# Side-chain replacements in a nanobody against a C2 domain-containing protein

The target is a C2 domain-containing protein from Pentapetalae.

Target sequence: MENILGLIKLRIKRGTNLKACDTRTSDPYVFVTMAEQKLKTGVVKDNINPEWNEELTLYVSDVNIPVHLTVSDKDTFTVDDSMGDAEIDLKPYLQCVKMNLSDLPDGHVIKRVQPDRTNCLAEESNCIWKNGKVTQEMSLRLRNVKSGEITVEIEWVNLPDSKGLSEIEF

Starting nanobody, numbered sequentially along the chain: QLQLVESGGGLVQAGGSMRLSCAASRNVIAVYSGWHRQAPGKQRELVAKILFGRIHIADSVKGRFTISRDNTKNTVYLQMNSLKVEDTAVYYCAALAVDPMQDYWGQGTQVTVSS

A model of the two together, with the target as the first chain:
């Protein structure tokens, strides 16, 4: 991890209409990977519409590596079951960050990212200027399952020693 | 509000040693702790850092400088050995806290290495 460009603050907000188990409670948590990094949220017991509202911090060395998320059902006595998975492509968001914008009104839309076959977006997701930062909230449709979405938000954080994205070409 | 205060700088002869300290005004969880320096007429450069618990030392000072953190005192240290005239600079400490995620910089401490 020697060429870290910066950090992503990943807020795992909530799940919606997650896969249900007919015979036991659903106790979802989110497992996040990006390259070698492995993070997870706490468990929300007995809820298919959980609100985690938890922030996870990832470092970014390669803008082409997606963030991978798996929603899992915690089981005390057996292996955890998958409730679906999704990916975040960071590149559209990081392009906005590289612009080094300033002095925009709160809520200004910098970029609109559309759902398509190459991403997991359930609906249009906007990169917006808020509180002096570029943020992107996303509703992600979970794959490998018949139902469920998760809502997340990302924000870039510069390291004090880093050139950030200045030398990165998208 | 978090404040970072550097101490330990001053005048030292080439070949000597010096330890800088950076004290935080309150207990904080930081993912980044580091030392930077700026020589006259030059851009600020990284000297050493601790990022997610891992130590990185700039090539220009590798083998001569070390960085450590004492979490009980909220203090980061830079041990400088075998000092050279080109190490003369203002040394700044920096931290990136987690909650809220924000960077903080000290005011700087002058290190002067005489021949």

All structures and binding effects here are computed estimates that only experiments could confirm.

## L51F+F52L

Problem: In the binder's CDR2, L51 rests against target I4 and L159, and F52 against target L7 and Y59. What verdict would you give L51F+F52L?

Solution: Very unfavourable; predicted binding falls sharply. No reliable binding arrangement emerges, so contacts cannot tell us which replacement is responsible. The starting design remains the baseline.

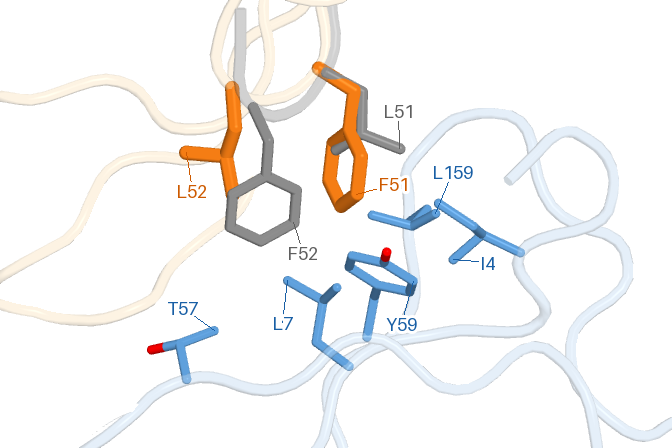
L51F+F52L laid onto the earlier pose, with old side chains gray, new ones orange, and target I4, L7, T57, Y59 and L159 blue. Throughout, dashed lines are the polar contacts of just the one model drawn; only those that persist from model to model count as bonds in the text.

## V98K

Problem: Binder V98, in CDR3, has no lasting target contact. True or false: V98K changes binding very little.

Solution: False; predicted binding improves, and V98K joins the baseline. The lysine finds no steady partner either, so contacts leave the gain unexplained.

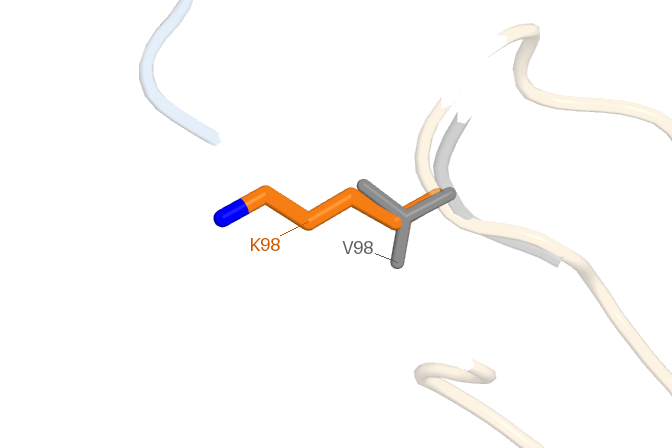
V98K, with no target residue near enough to draw.

## L96Y

Problem: Binder L96, in CDR3, leans on target V157. What does L96Y do to the strength of the complex?

Solution: It is predicted to weaken it greatly, and the baseline stands. The variant cannot be placed confidently, perhaps because tyrosine's ring needs more room than this site offers.

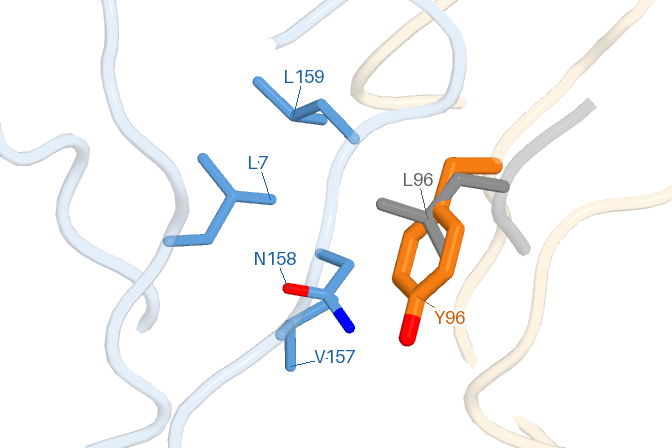
L96Y beside target L7, V157, N158 and L159.

## F52L+H56F

Problem: In CDR2, binder F52 lies against target L7, T57 and Y59, while binder H56 has no steady partner. How does F52L+H56F alter the interaction?

Solution: The modelled interaction is enhanced, and both replacements are kept. Leucine retains target T57 and Y59, the new phenylalanine reaches target M1, and binder R54 gains a hydrogen bond to target Y59. The smaller leucine may let the loop settle, but neither replacement can claim sole credit.

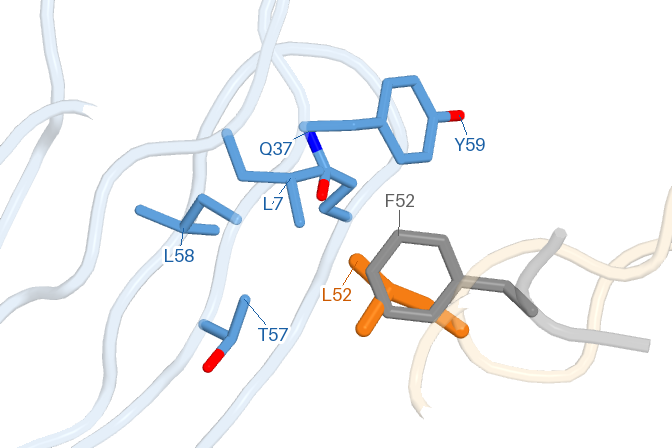
F52L among target L7, Q37, T57, L58 and Y59.

## V31P+L96I

Problem: Binder V31, in CDR1, grazes target L7, and binder L96 meets target V157. Could you say whether V31P+L96I is favourable?

Solution: It is neutral in the prediction, and neither replacement is kept. Proline sits against target L7, while isoleucine contacts target V157, L159 and P160. Additional contacts need not mean a better design.

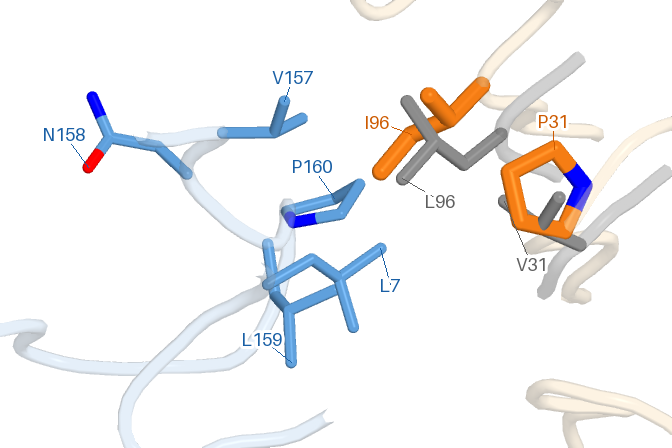
V31P+L96I with target L7 and V157 through P160.

## I57Y+D99R

Problem: Binder I57, in CDR2, brushes target M1, and binder D99, in CDR3, lies near the similarly negative target E55. What is your verdict on I57Y+D99R?

Solution: Neutral; predicted binding is flat, so the baseline stays. Tyrosine also just brushes target M1. Arginine removes the like-charge pairing but forms no steady contact, so that repulsion may matter little.

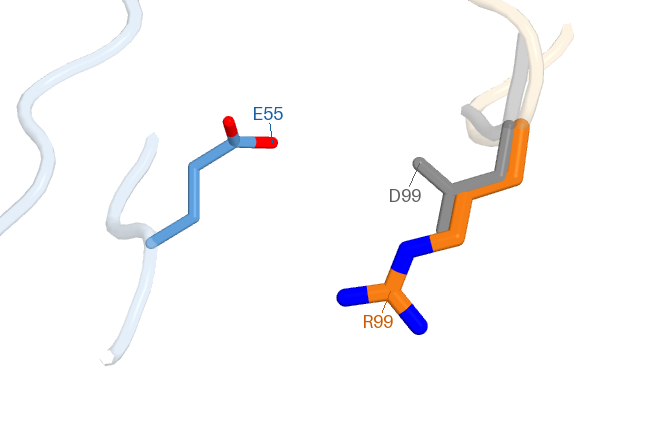
D99R near target E55.

## L51N

Problem: Binder L51 nestles against target I4 and L159. True or false: L51N changes binding very little.

Solution: False; predicted binding deteriorates severely, and the variant is dropped. No dependable pose appears. Asparagine is close to leucine in size, so the likely cost is placing a polar amide against hydrophobic side chains that cannot hydrogen-bond with it.

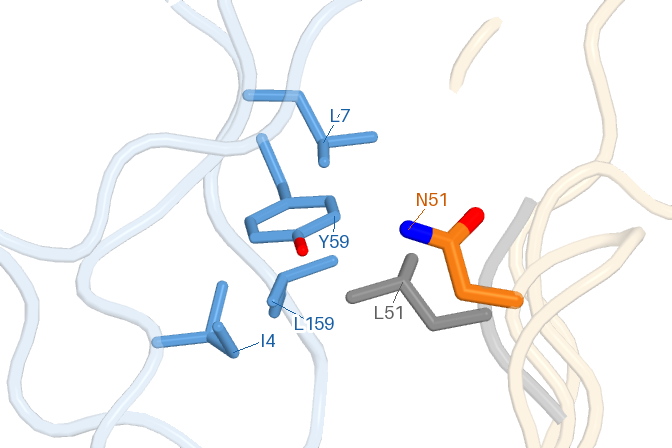
L51N laid onto the earlier pose, with target I4, L7, Y59 and L159.

## V31L

Problem: Binder V31 makes only glancing contact with target L7. What does V31L do to the strength of the complex?

Solution: It weakens the modelled complex, so valine stays. Leucine skims target T57 instead. Its extra length seems to buy no useful packing, though such faint contacts hardly explain the loss.

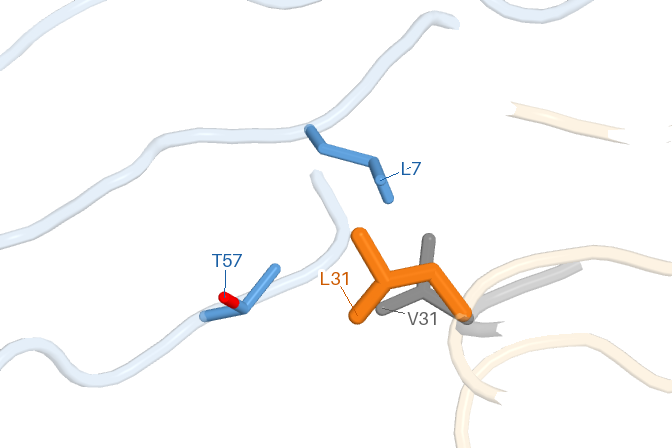
V31L with target L7 and T57.

## L52W

Problem: Binder L52 rests on target T57 and Y59. How does L52W alter the interaction?

Solution: The predicted interaction is greatly diminished, and leucine stays. Tryptophan contacts target L7 and T57, but both it and binder R54 lose their packing against target Y59. Binder D99 also leaves the vicinity of target E55, suggesting that the bulky ring shifts the binder more widely.

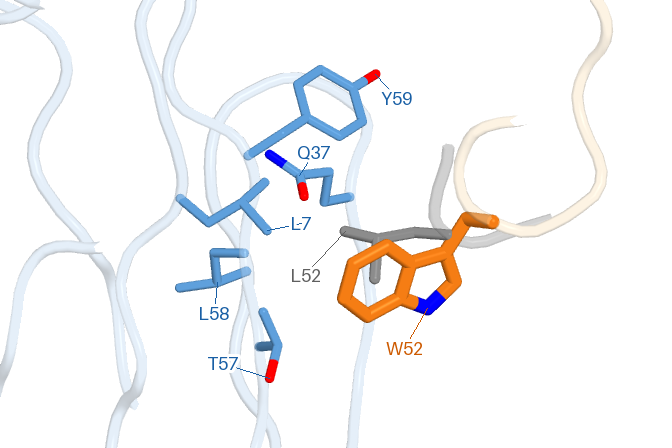
L52W among target L7, Q37, T57, L58 and Y59.

## Y32E+K49S

Problem: Binder Y32, in CDR1, lies against target P160 and D161. Binder K49, in CDR2, touches that same aspartate and forms a salt bridge with it. Would you call Y32E+K49S favourable?

Solution: No, it is predicted to be highly unfavourable and is discarded. The variant has no convincing placement. Removing a positive partner while adding a negative charge near target D161 probably hurts, although the two effects cannot be separated.

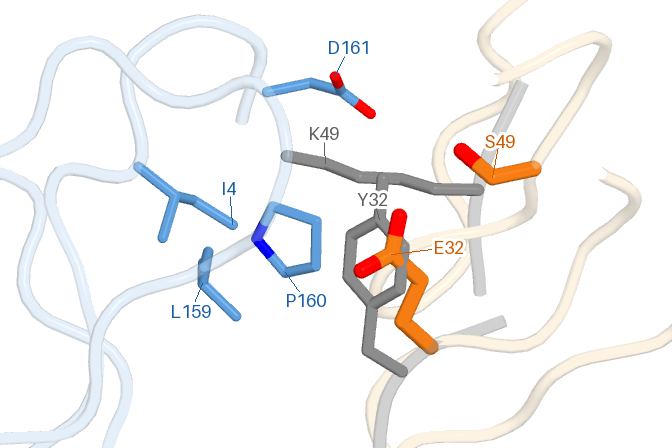
Y32E+K49S with target I4, L159, P160 and D161.

## Y32I+L96Y

Problem: Binder Y32 contacts target P160 and D161, and binder L96 contacts target V157. What verdict does Y32I+L96Y deserve?

Solution: Unfavourable; expected binding drops steeply, and the baseline holds. No trustworthy pose results. L96Y was already damaging alone, so this variant says little about isoleucine at binder position 32.

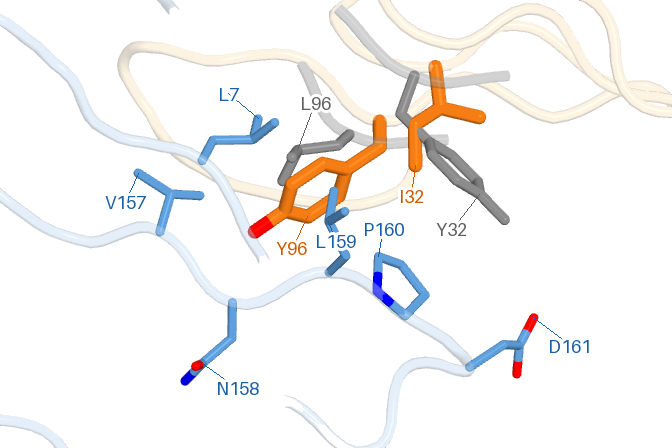
Y32I+L96Y with target L7 and V157 through D161.

## L51F+F56I

Problem: Binder L51 touches target I4 and L159, while binder F56 touches target M1. True or false: L51F+F56I changes binding very little.

Solution: False; computed binding deteriorates sharply, and neither replacement is kept. Binder F51 adds target L7 to its contacts, but the isoleucine has no steady partner. Binder L52 loses target T57, and binder R54 loses its packing and hydrogen bond with target Y59. Both variants containing L51F fare badly, which suggests crowding, though neither isolates it.

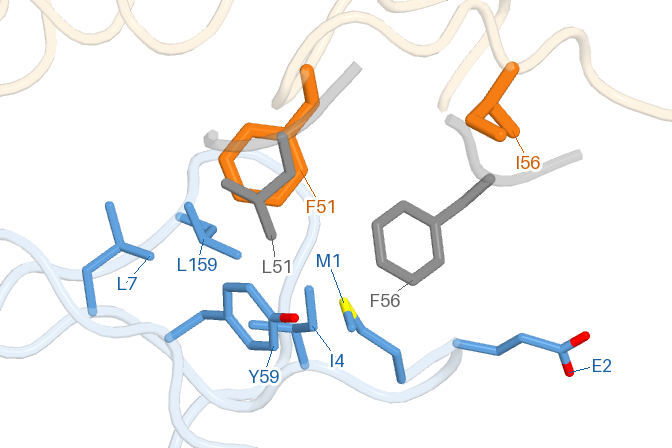
L51F+F56I with target M1, E2, I4, L7, Y59 and L159.

## L52V

Problem: Binder L52 spans target T57 and Y59. What does L52V do to the strength of the complex?

Solution: It is expected to weaken it, so leucine remains. Valine scarcely reaches target T57 and loses Y59, although binder F56 picks up target E2 and I4. Valine seems too short here, just as tryptophan seems too large.

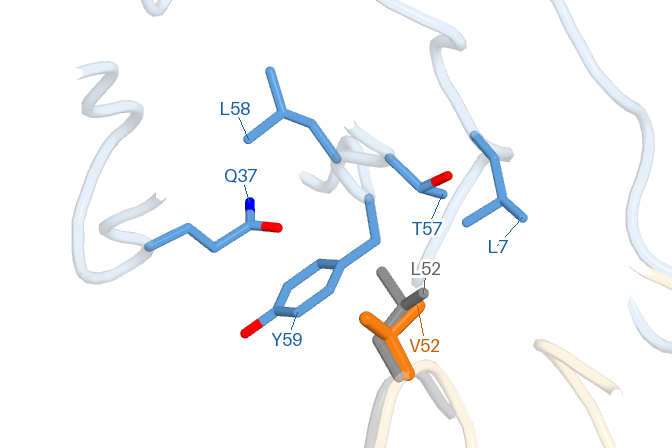
L52V among target L7, Q37, T57, L58 and Y59.

## L51V

Problem: Binder L51 sits against target I4 and L159. How does L51V alter the interaction?

Solution: The computed interaction is enhanced, and L51V enters the baseline. Valine keeps both partners. Binder V31 now presses on target L7, binder Y32 reaches target L159, and binder K49 hydrogen-bonds to target N3, while binder F56 loses target M1. A smaller side chain that stays hydrophobic may let its neighbours approach more closely.

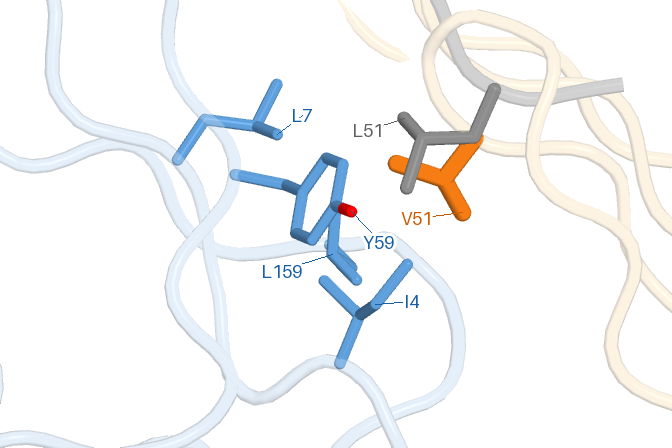
L51V with target I4, L7, Y59 and L159.

## I57Y

Problem: Binder I57 has no persistent target contact in this baseline. Could you say whether I57Y is favourable?

Solution: It is predicted to be neither favourable nor harmful, and isoleucine stays. Tyrosine also finds no partner, consistent with a position outside the main interface.

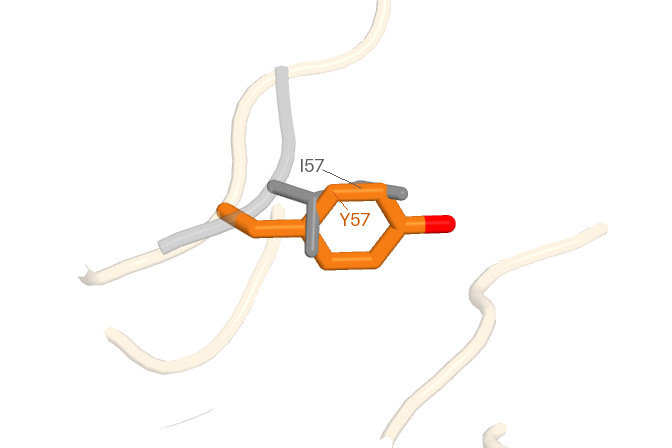
I57Y, with no target residue near enough to draw.

## S33N+R54V

Problem: Binder S33, in CDR1, makes no steady target contact. Binder R54, in CDR2, lies against target I4 and Y59, hydrogen-bonds to that tyrosine, and forms a salt bridge with target E36. What verdict would you give S33N+R54V?

Solution: Favourable; predicted binding goes up, and both replacements are kept. Asparagine has no lasting target partner, while valine keeps the packing against target I4 and Y59. Arginine's polar bonds therefore appear dispensable, but either replacement could supply the gain.

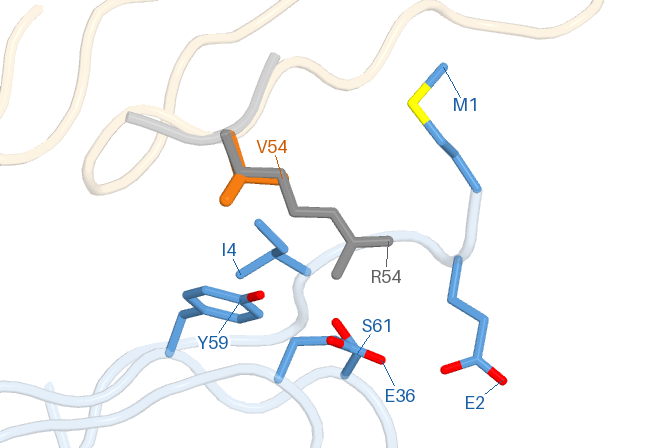
R54V with target M1, E2, I4, E36, Y59 and S61.

## V98K+F52L+H56F+L51V+S33N+R54V

These replacements together give the best design, with a confidently modelled interface and far better predicted binding than the start.

Final sequence: QLQLVESGGGLVQAGGSMRLSCAASRNVIAVYNGWHRQAPGKQRELVAKIVLGVIFIADSVKGRFTISRDNTKNTVYLQMNSLKVEDTAVYYCAALAKDPMQDYWGQGTQVTVSS

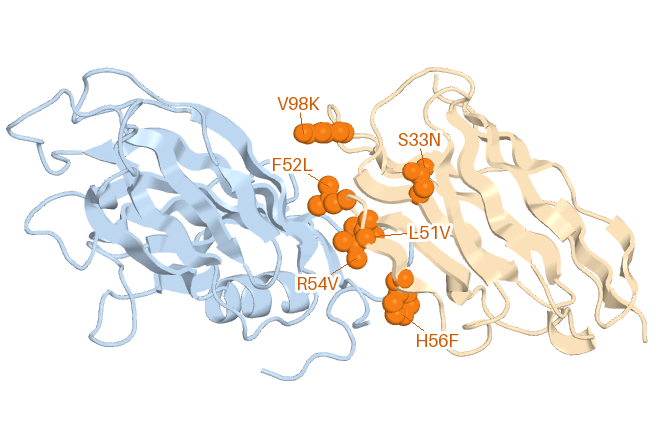
The final complex, with the target pale blue, the binder pale orange and side chains that differ from the start as orange spheres.

## What this target wants

The predictions favour modestly sized hydrophobic side chains in CDR2. Binder position 51 does best with valine against target I4 and L159. Position 52 suits leucine, which reaches target strand residues L7, T57, L58 and Y59. Valine suffices at binder position 54, and binder F56 lies against target E2 and N3, though neither was introduced alone.

The target loop from L159 to D161 is the other main anchor. Binder Y32, A94, L96, D103 and W105 surround target P160. Binder H36 and L46 meet target D161, with binder K49 supplying the opposite charge. On the target's strands, binder M101 contacts K9 and V157. The predictions also favour lysine at binder position 98, for reasons the contacts do not reveal.

In the binder, they argue against asparagine and probably phenylalanine at 51, tryptophan or valine at 52, leucine at 31, tyrosine at 96, and the combination Y32E+K49S.